Mutating an antibody Fv against a Francisella STAS domain-containing protein

The binder covered a largely helical surface of its target, a STAS domain-containing protein from Francisella, where hydrophobic side chains lay among acidic and basic ones. All structures here were computed, and the binding outcomes were derived from them without any measurement.

Target sequence: MLEITFSNEENNALIIYLDGELNSASCNKFNETIKELSIDKKNNLIFDFSKLSYLSSAGLRSLIIVFKDLSFDNKKMLILKPSSLVREVLRVSGFIKLIPVYENFEEVKDQLK

Starting Fv: VH: EVQLQQSGAELVRPGASVKLSCTASGFSFDEYVSHWVKQRPEQGLEWIGRINTDTGITRYAPKFQDKATITADTSSNTAYLQLSSLTSEDTAVYYCTRGRYYFGPSLAYWGQGTTLTVSS VL: DIQMTQTTSSLSASLGDRVTISCRASQDLLGLLNWYQQKPDGTVKLLIYYASNLQSGVPSRFSGSGSGTDYSLTISNLEQEDIATYFCQQDLSLTLTFGGGTKVEIK

A model of the two together, with the target as the first chain:
Amino acid sequence: MLEITFSNEENNALIIYLDGELNSASCNKFNETIKELSIDKKNNLIFDFSKLSYLSSAGLRSLIIVFKDLSFDNKKMLILKPSSLVREVLRVSGFIKLIPVYENFEEVKDQLK
Amino acid sequence: EVQLQQSGAELVRPGASVKLSCTASGFSFDEYVSHWVKQRPEQGLEWIGRINTDTGITRYAPKFQDKATITADTSSNTAYLQLSSLTSEDTAVYYCTRGRYYFGPSLAYWGQGTTLTVSS
Amino acid sequence: DIQMTQTTSSLSASLGDRVTISCRASQDLLGLLNWYQQKPDGTVKLLIYYASNLQSGVPSRFSGSGSGTDYSLTISNLEQEDIATYFCQQDLSLTLTFGGGTKVEIK
Repeated sequence: MLEITFSNEENNALIIYLDGELNSASCNKFNETIKELSIDKKNNLIFDFSKLSYLSSAGLRSLIIVFKDLSFDNKKMLILKPSSLVREVLRVSGFIKLIPVYENFEEVKDQLK
Repeated sequence: EVQLQQSGAELVRPGASVKLSCTASGFSFDEYVSHWVKQRPEQGLEWIGRINTDTGITRYAPKFQDKATITADTSSNTAYLQLSSLTSEDTAVYYCTRGRYYFGPSLAYWGQGTTLTVSS
Repeated sequence: DIQMTQTTSSLSASLGDRVTISCRASQDLLGLLNWYQQKPDGTVKLLIYYASNLQSGVPSRFSGSGSGTDYSLTISNLEQEDIATYFCQQDLSLTLTFGGGTKVEIK
């Protein structure tokens, strides 16, 4: 399953923590949660992947759709701390060419300035 | 239930400007993005740009960056397309469309189209 | 810009035929490909979104398939009301682009 939590960060950013698997079974929960979190704040989004154990093609599509709408609105989507398994999925899919991936929060903070 | 009603046909002279409108009804609210699409027989369908009606932020296809201005009036649920410095190349049918912000196809709902004729 | 190619600009088919319309993209779309029907009166509606999802209210004789750069729209049992031009459209990039359209006629 997928558990989703979040925290507010300075510079109009929202950190979203994904715990579990982002796949075709959990995508609807992910999509609805992102819509609720983004309605009022119009934030840059940081996805913390440190507890994300699996990422399917359906999950990738959901992430790309979020990226597109943020980009249309001059907002950023950043990925933090993917596992080696998830990083390889992002790498072979070409996702990393679209969306930056970081290993530590300090690098992410520099991008939001 | 959902409707996008566009303004009527326009006949204008080269060099003028025109402003087309599109009023929405029947939509459950607010998280929509309005788009405009141009159609000429030889060129097919061309996406012009979009406006996030909540933030007012616009994006344009590069071809239309200096031609088109997209605005919206949320109180009347109306989106606008203004075209400047009209030439014969602007003669086309113009569609307004709507899609949900975030998850969903970008051009989900379409208006009936507005014919613009630019004639000397 | 992502270029969308529909190599068949028009086709003729008989009522009841199975019709397949092809669309090719200049790069991998990751399944973010939509299909539209434009009737002769100019009315446009969405048929299929994200390659294979049928839009609400669209007859089940329409289906979509494909991945990567190659996509297809299929009409399993052509009806008179299906006389229209069909466009594919990529929904991946920040500049949305369409195929040139495929006009379907009854012979």

The prefixes H: and L: mark the binder's heavy and light chains, and unprefixed residues belong to the target. Numbering runs sequentially along each chain and follows no antibody scheme. Each design was made from, and compared with, the parent sequence, meaning the best one so far.

1. Provided H:asparagine 52 to arginine was present, the binder's hold was predicted to loosen. The asparagine, in CDR-H2, had hydrogen-bonded to Asp73. Arginine gave up that bond and lay against Lys41, where like charges probably repelled. H:Arg50 and H:Tyr101 also lost contact with Asp69, and the mutation was dropped.

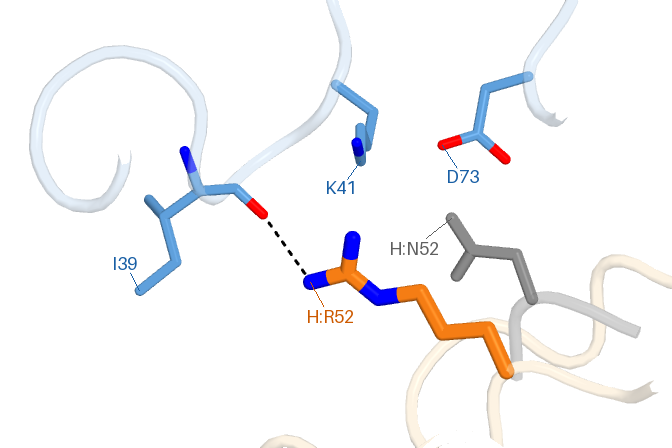
H:asparagine 52 to arginine is shown with Ile39, Lys41 and Asp73, the old side chain in gray, the new in orange and the target's residues in blue. Only one of the repeated predictions is pictured each time, with dashes for its possible hydrogen bonds; the text follows the consensus of the predictions, so the two can differ.

2. Introducing L:leucine 30 to phenylalanine increased the predicted affinity. In CDR-L1, leucine had rested on Ile64 alone, whereas the aromatic ring also reached Gly94 and Leu98. Fuller coverage of this hydrophobic patch apparently outweighed the loss of the salt bridge between H:Arg50 and Asp69. This design became the parent sequence.

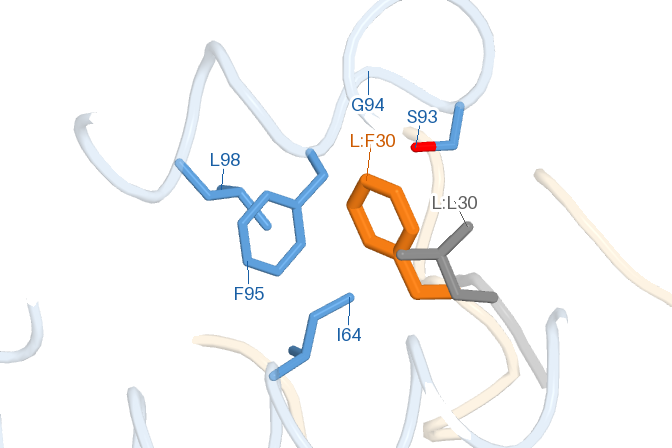
L:leucine 30 to phenylalanine is shown with Ile64, Gly94, Phe95 and Leu98.

3. According to the model, H:isoleucine 57 to threonine probably left recognition intact. Both side chains lay against Asp73 from CDR-H2, suggesting that a smaller, more polar residue could serve beside this acidic group. The parent sequence was retained.

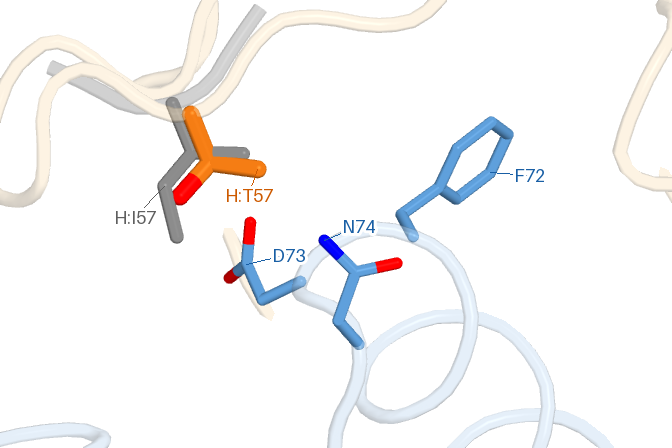
H:isoleucine 57 to threonine is shown with Phe72, Asp73 and Asn74.

4. After H:aspartate 54 to serine, the modelled binder likely bound as before. Serine only grazed Lys41, with which the CDR-H2 aspartate had formed a salt bridge, while the backbone of L:Phe30 gained a hydrogen bond to Arg61. The ion pair may have been worth little, as is common where water competes for the charges. The mutation was not kept.

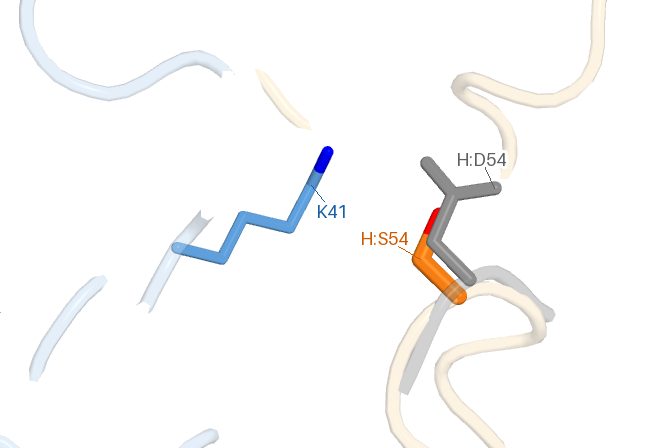
H:aspartate 54 to serine is shown with Lys41.

5. When H:tyrosine 102 to leucine and L:phenylalanine 30 to asparagine were put into the binder, predicted affinity held. In CDR-H3, leucine kept the tyrosine's contacts with Lys35, Val66 and Asp69 but not Ser38, and neighboring H:Tyr101 lost its hydrogen bonds to Asp69 and Asp73. L:Asn30 touched Arg61 and Ile64 but no longer reached Gly94 or Leu98. A gain at one site could have masked a loss at the other, though the pair could not establish this. Neither was adopted here.

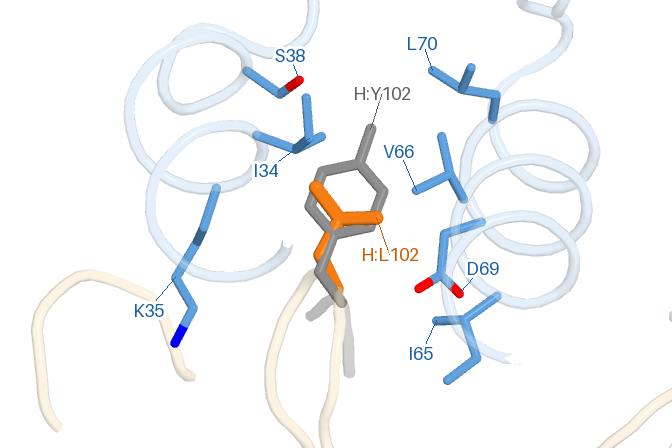
H:tyrosine 102 to leucine is shown with Ile34, Lys35, Ser38, Val66 and Asp69.

6. With L:serine 93 to glycine present, the binder's grip was expected to stay about the same. This CDR-L3 serine had only brushed Lys68 and Phe72, and glycine still skimmed Phe72, so there was presumably little to lose. The parent sequence stood.

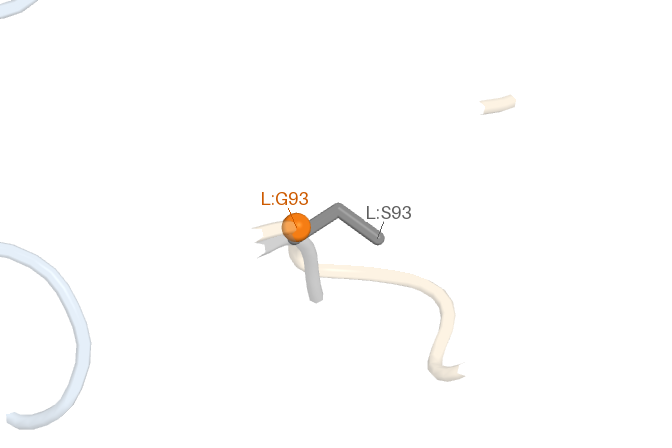
L:serine 93 to glycine is shown, with no target residue near enough to draw.

7. Introducing L:tyrosine 50 to phenylalanine left the computed affinity essentially unchanged. Either ring lay on Ile65 from CDR-L2, which suggested that the hydroxyl added little to this hydrophobic contact. Tyrosine was retained.

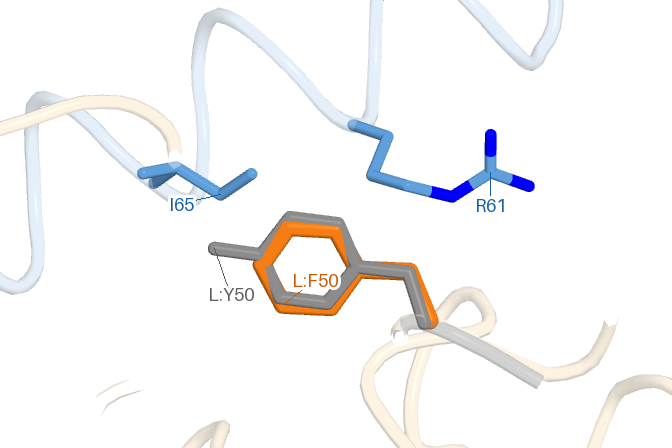
L:tyrosine 50 to phenylalanine is shown with Arg61 and Ile65.

8. In the model, H:aspartate 54 to asparagine together with L:glycine 31 to aspartate probably preserved recognition. The salt bridge to Lys41 disappeared, and the new CDR-L1 aspartate formed one with Arg61. Since removing the Lys41 pairing had made little difference in design 4, the new pairing probably added little too. Neither mutation was carried forward.

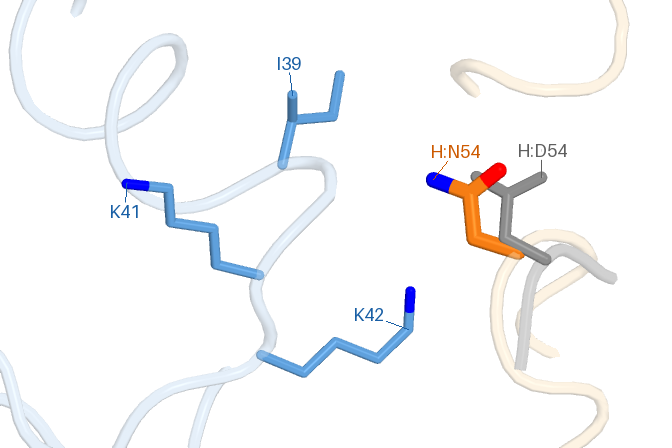
H:aspartate 54 to asparagine is shown with Ile39, Lys41 and Lys42.

9. After H:isoleucine 57 to proline and L:aspartate 91 to lysine, the binder was predicted to bind more loosely. Proline still lay against Asp73. The CDR-L3 aspartate, however, had held Lys68 through a salt bridge and a backbone hydrogen bond, and lysine made no lasting contact. This charge reversal was the likelier cause, although proline might have strained its loop. Both were discarded.

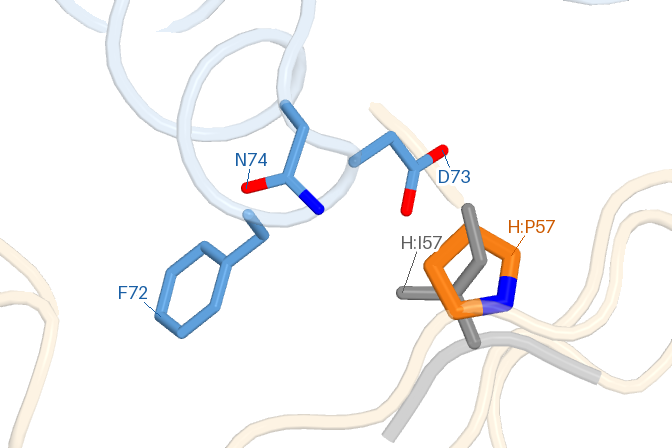
H:isoleucine 57 to proline is shown with Phe72, Asp73 and Asn74.

10. When L:aspartate 91 to glycine and L:leucine 92 to phenylalanine were combined, predicted affinity fell sharply. Phenylalanine engaged Ile64, Lys68 and Leu98, more than the leucine had, but the salt bridge to Lys68 was again missing. H:Phe103 also slipped off Ile34 and Lys35. Losing the aspartate, shifting the binder with a bulky ring, or both could have been responsible, and the pair was rejected.

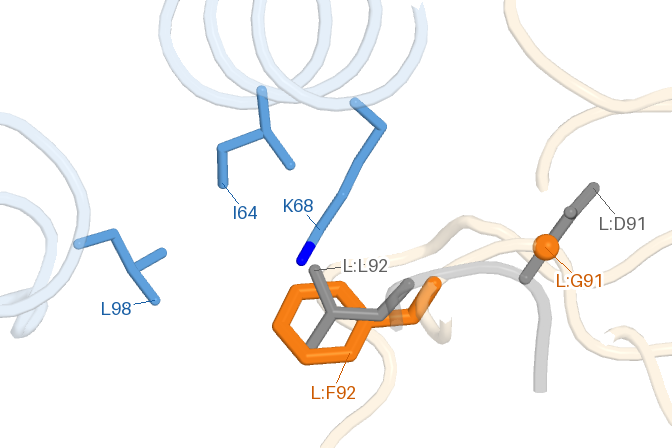
L:aspartate 91 to glycine and L:leucine 92 to phenylalanine are shown with Ile64, Lys68 and Leu98.

11. Provided L:leucine 92 to aspartate and L:leucine 94 to arginine were present, the modelled hold loosened greatly. Position 92 remained at the fringe of Ile64 and Lys68, forming no salt bridge. L:Leu94 in CDR-L3 had covered Ser71 and Phe72, whereas arginine scarcely reached Ser71, and H:Arg59 lost its hydrogen bond to that serine's backbone. Charges may have suited these hydrophobic surroundings poorly. Both leucines were retained.

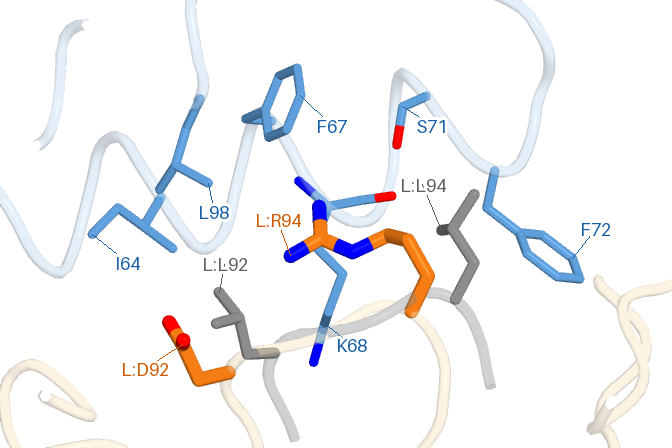
L:leucine 92 to aspartate and L:leucine 94 to arginine are shown with Ile64, Lys68, Ser71 and Phe72.

12. Introducing H:serine 34 to methionine with H:tyrosine 102 to leucine raised the predicted affinity. Position 34, in CDR-H1, made no stable target contact in either form, so any effect there was presumably indirect. H:Leu102 settled against Ile34, Lys35 and Asp69, and the backbone of H:Phe103 gained a hydrogen bond to Asp69, while H:Tyr101 lost its bonds to Asp69 and Asp73. A helpful leucine would fit design 5 as well, but neither mutation was tested alone. Both entered the parent sequence.

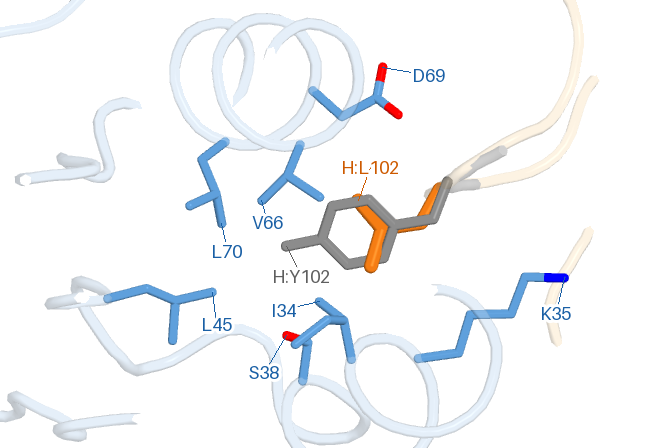
H:tyrosine 102 to leucine is shown with Ile34, Lys35, Val66 and Asp69.

13. By the model's account, L:leucine 32 to phenylalanine probably impaired recognition. The CDR-L1 ring added Ile64 to the leucine's contacts with Arg61 and Ile65. Other contacts rearranged, with some gained, but the backbone hydrogen bonds from L:Phe30 to Arg61 and from H:Phe103 to Asp69 were lost. The extra bulk may have disturbed how the binder sat, and leucine was kept.

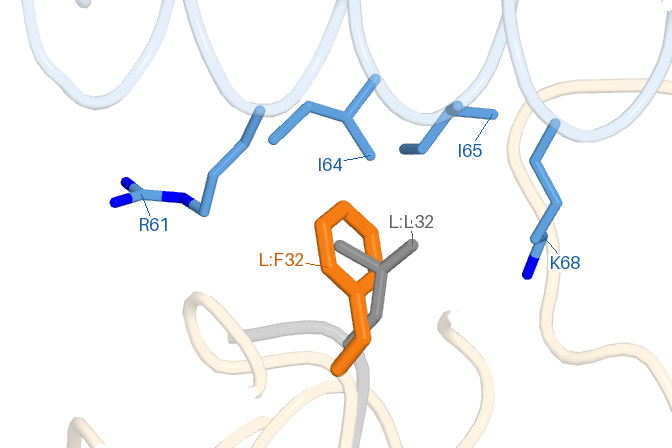
L:leucine 32 to phenylalanine is shown with Arg61, Ile64, Ile65 and Lys68.

14. After H:asparagine 52 to lysine and L:leucine 92 to tryptophan, the modelled binder likely bound far more loosely. Lysine formed salt bridges with Asp69 and Asp73 but sat near Lys41, as arginine had in design 1, and H:Arg50 lost its own pairing with Asp73. Tryptophan reached Ile64 and Leu98, while H:Trp47 came away from Phe72. The new contacts seemed to come at the expense of established ones, and neither mutation was kept.

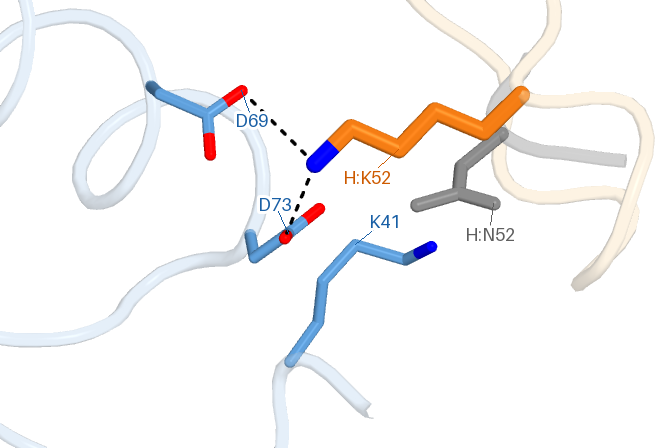
H:asparagine 52 to lysine is shown with Lys41, Asp69 and Asp73.

15. When L:phenylalanine 30 to alanine and L:leucine 94 to arginine were put in together, computed affinity dropped steeply. Alanine touched Phe95 but surrendered Ile64, Leu98 and the backbone bond to Arg61. Arginine this time did lie on Ser71 and Phe72, so lost contact at position 94 could not explain the decline, though its charge might have contributed. The pair was set aside.

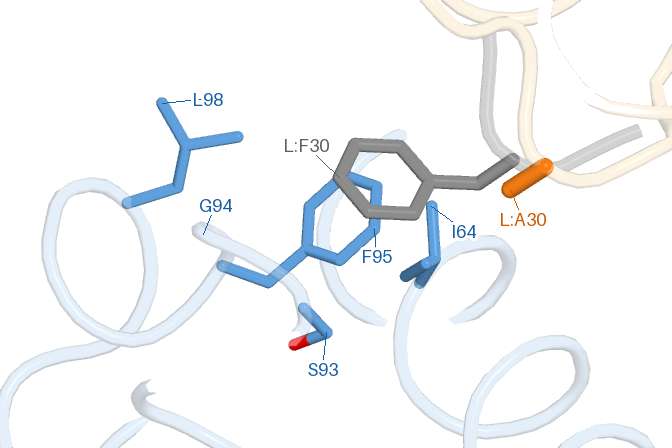
L:phenylalanine 30 to alanine is shown with Ile64, Gly94, Phe95 and Leu98.

16. With H:valine 33 to isoleucine present, the binder's hold was predicted to remain much the same. Neither side chain at this CDR-H1 position engaged the target consistently, and the added carbon was apparently accommodated. The parent sequence was unchanged.

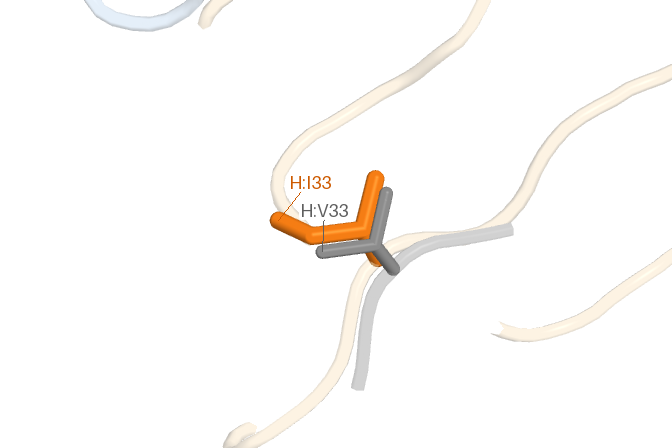
H:valine 33 to isoleucine is shown, with no target residue within drawing range.

17. Introducing H:tyrosine 32 to proline left the expected affinity about where it was. The CDR-H1 tyrosine had leaned on Lys41, which proline hardly touched. As in design 4, contact with this loop lysine appeared dispensable. The mutation was not adopted.

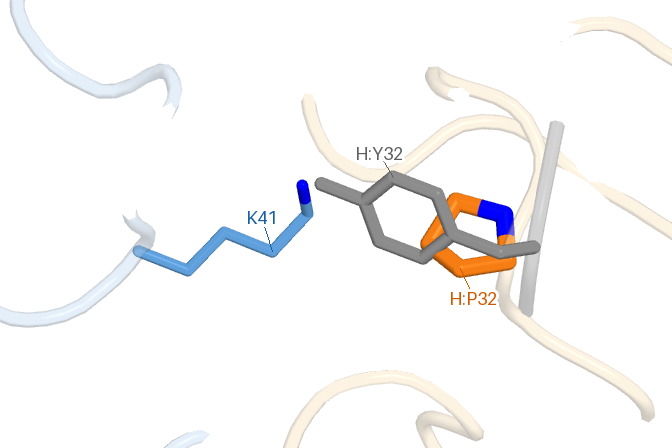
H:tyrosine 32 to proline is shown with Lys41.

The best sequence overall was design 12, carrying L:leucine 30 to phenylalanine, H:serine 34 to methionine and H:tyrosine 102 to leucine. It was predicted to bind better than the starting Fv, with a confidently modelled interface.

Final Fv: VH: EVQLQQSGAELVRPGASVKLSCTASGFSFDEYVMHWVKQRPEQGLEWIGRINTDTGITRYAPKFQDKATITADTSSNTAYLQLSSLTSEDTAVYYCTRGRYLFGPSLAYWGQGTTLTVSS VL: DIQMTQTTSSLSASLGDRVTISCRASQDLFGLLNWYQQKPDGTVKLLIYYASNLQSGVPSRFSGSGSGTDYSLTISNLEQEDIATYFCQQDLSLTLTFGGGTKVEIK

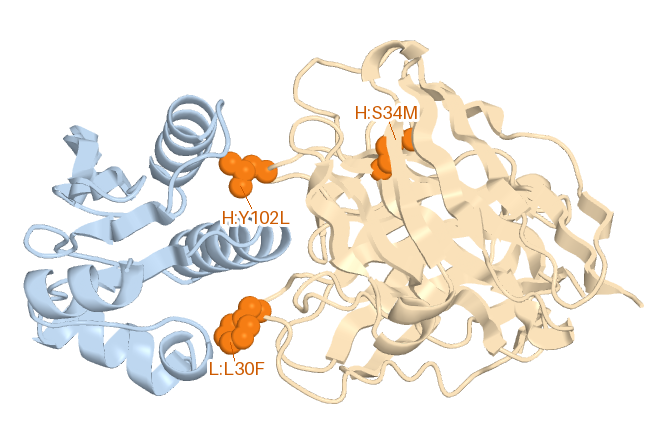
The whole final complex is shown with the target in pale blue, the binder in pale orange and the side chains that differed from the start as orange spheres.

The predictions favored hydrophobic coverage of the target's helices: an aromatic ring at L:30 over Ile64 and Leu98, leucine at L:32 and a ring at L:50 on Ile65, and leucine at L:94 on Phe72. H:Leu102, favored in company with H:Met34, lay on Ile34 and Lys35 beside H:Phe103, which spanned both helices. That phenylalanine was never varied, nor were H:Trp47, H:Arg50 and H:Arg59 around Phe72. The preferred polar partners were aspartate at L:91 for Lys68 and a small, neutral asparagine at H:52 for Asp73, while H:32, H:33, H:54, H:57 and L:93 showed some tolerance.

The predictions argued against a positive charge at H:52 near Lys41 and against extra bulk at L:32. They also disfavored designs that removed L:Asp91, replaced L:Leu92 or placed arginine at L:94, although these mutations were seen only in pairs. Added contacts were worth having only when the main existing ones largely survived.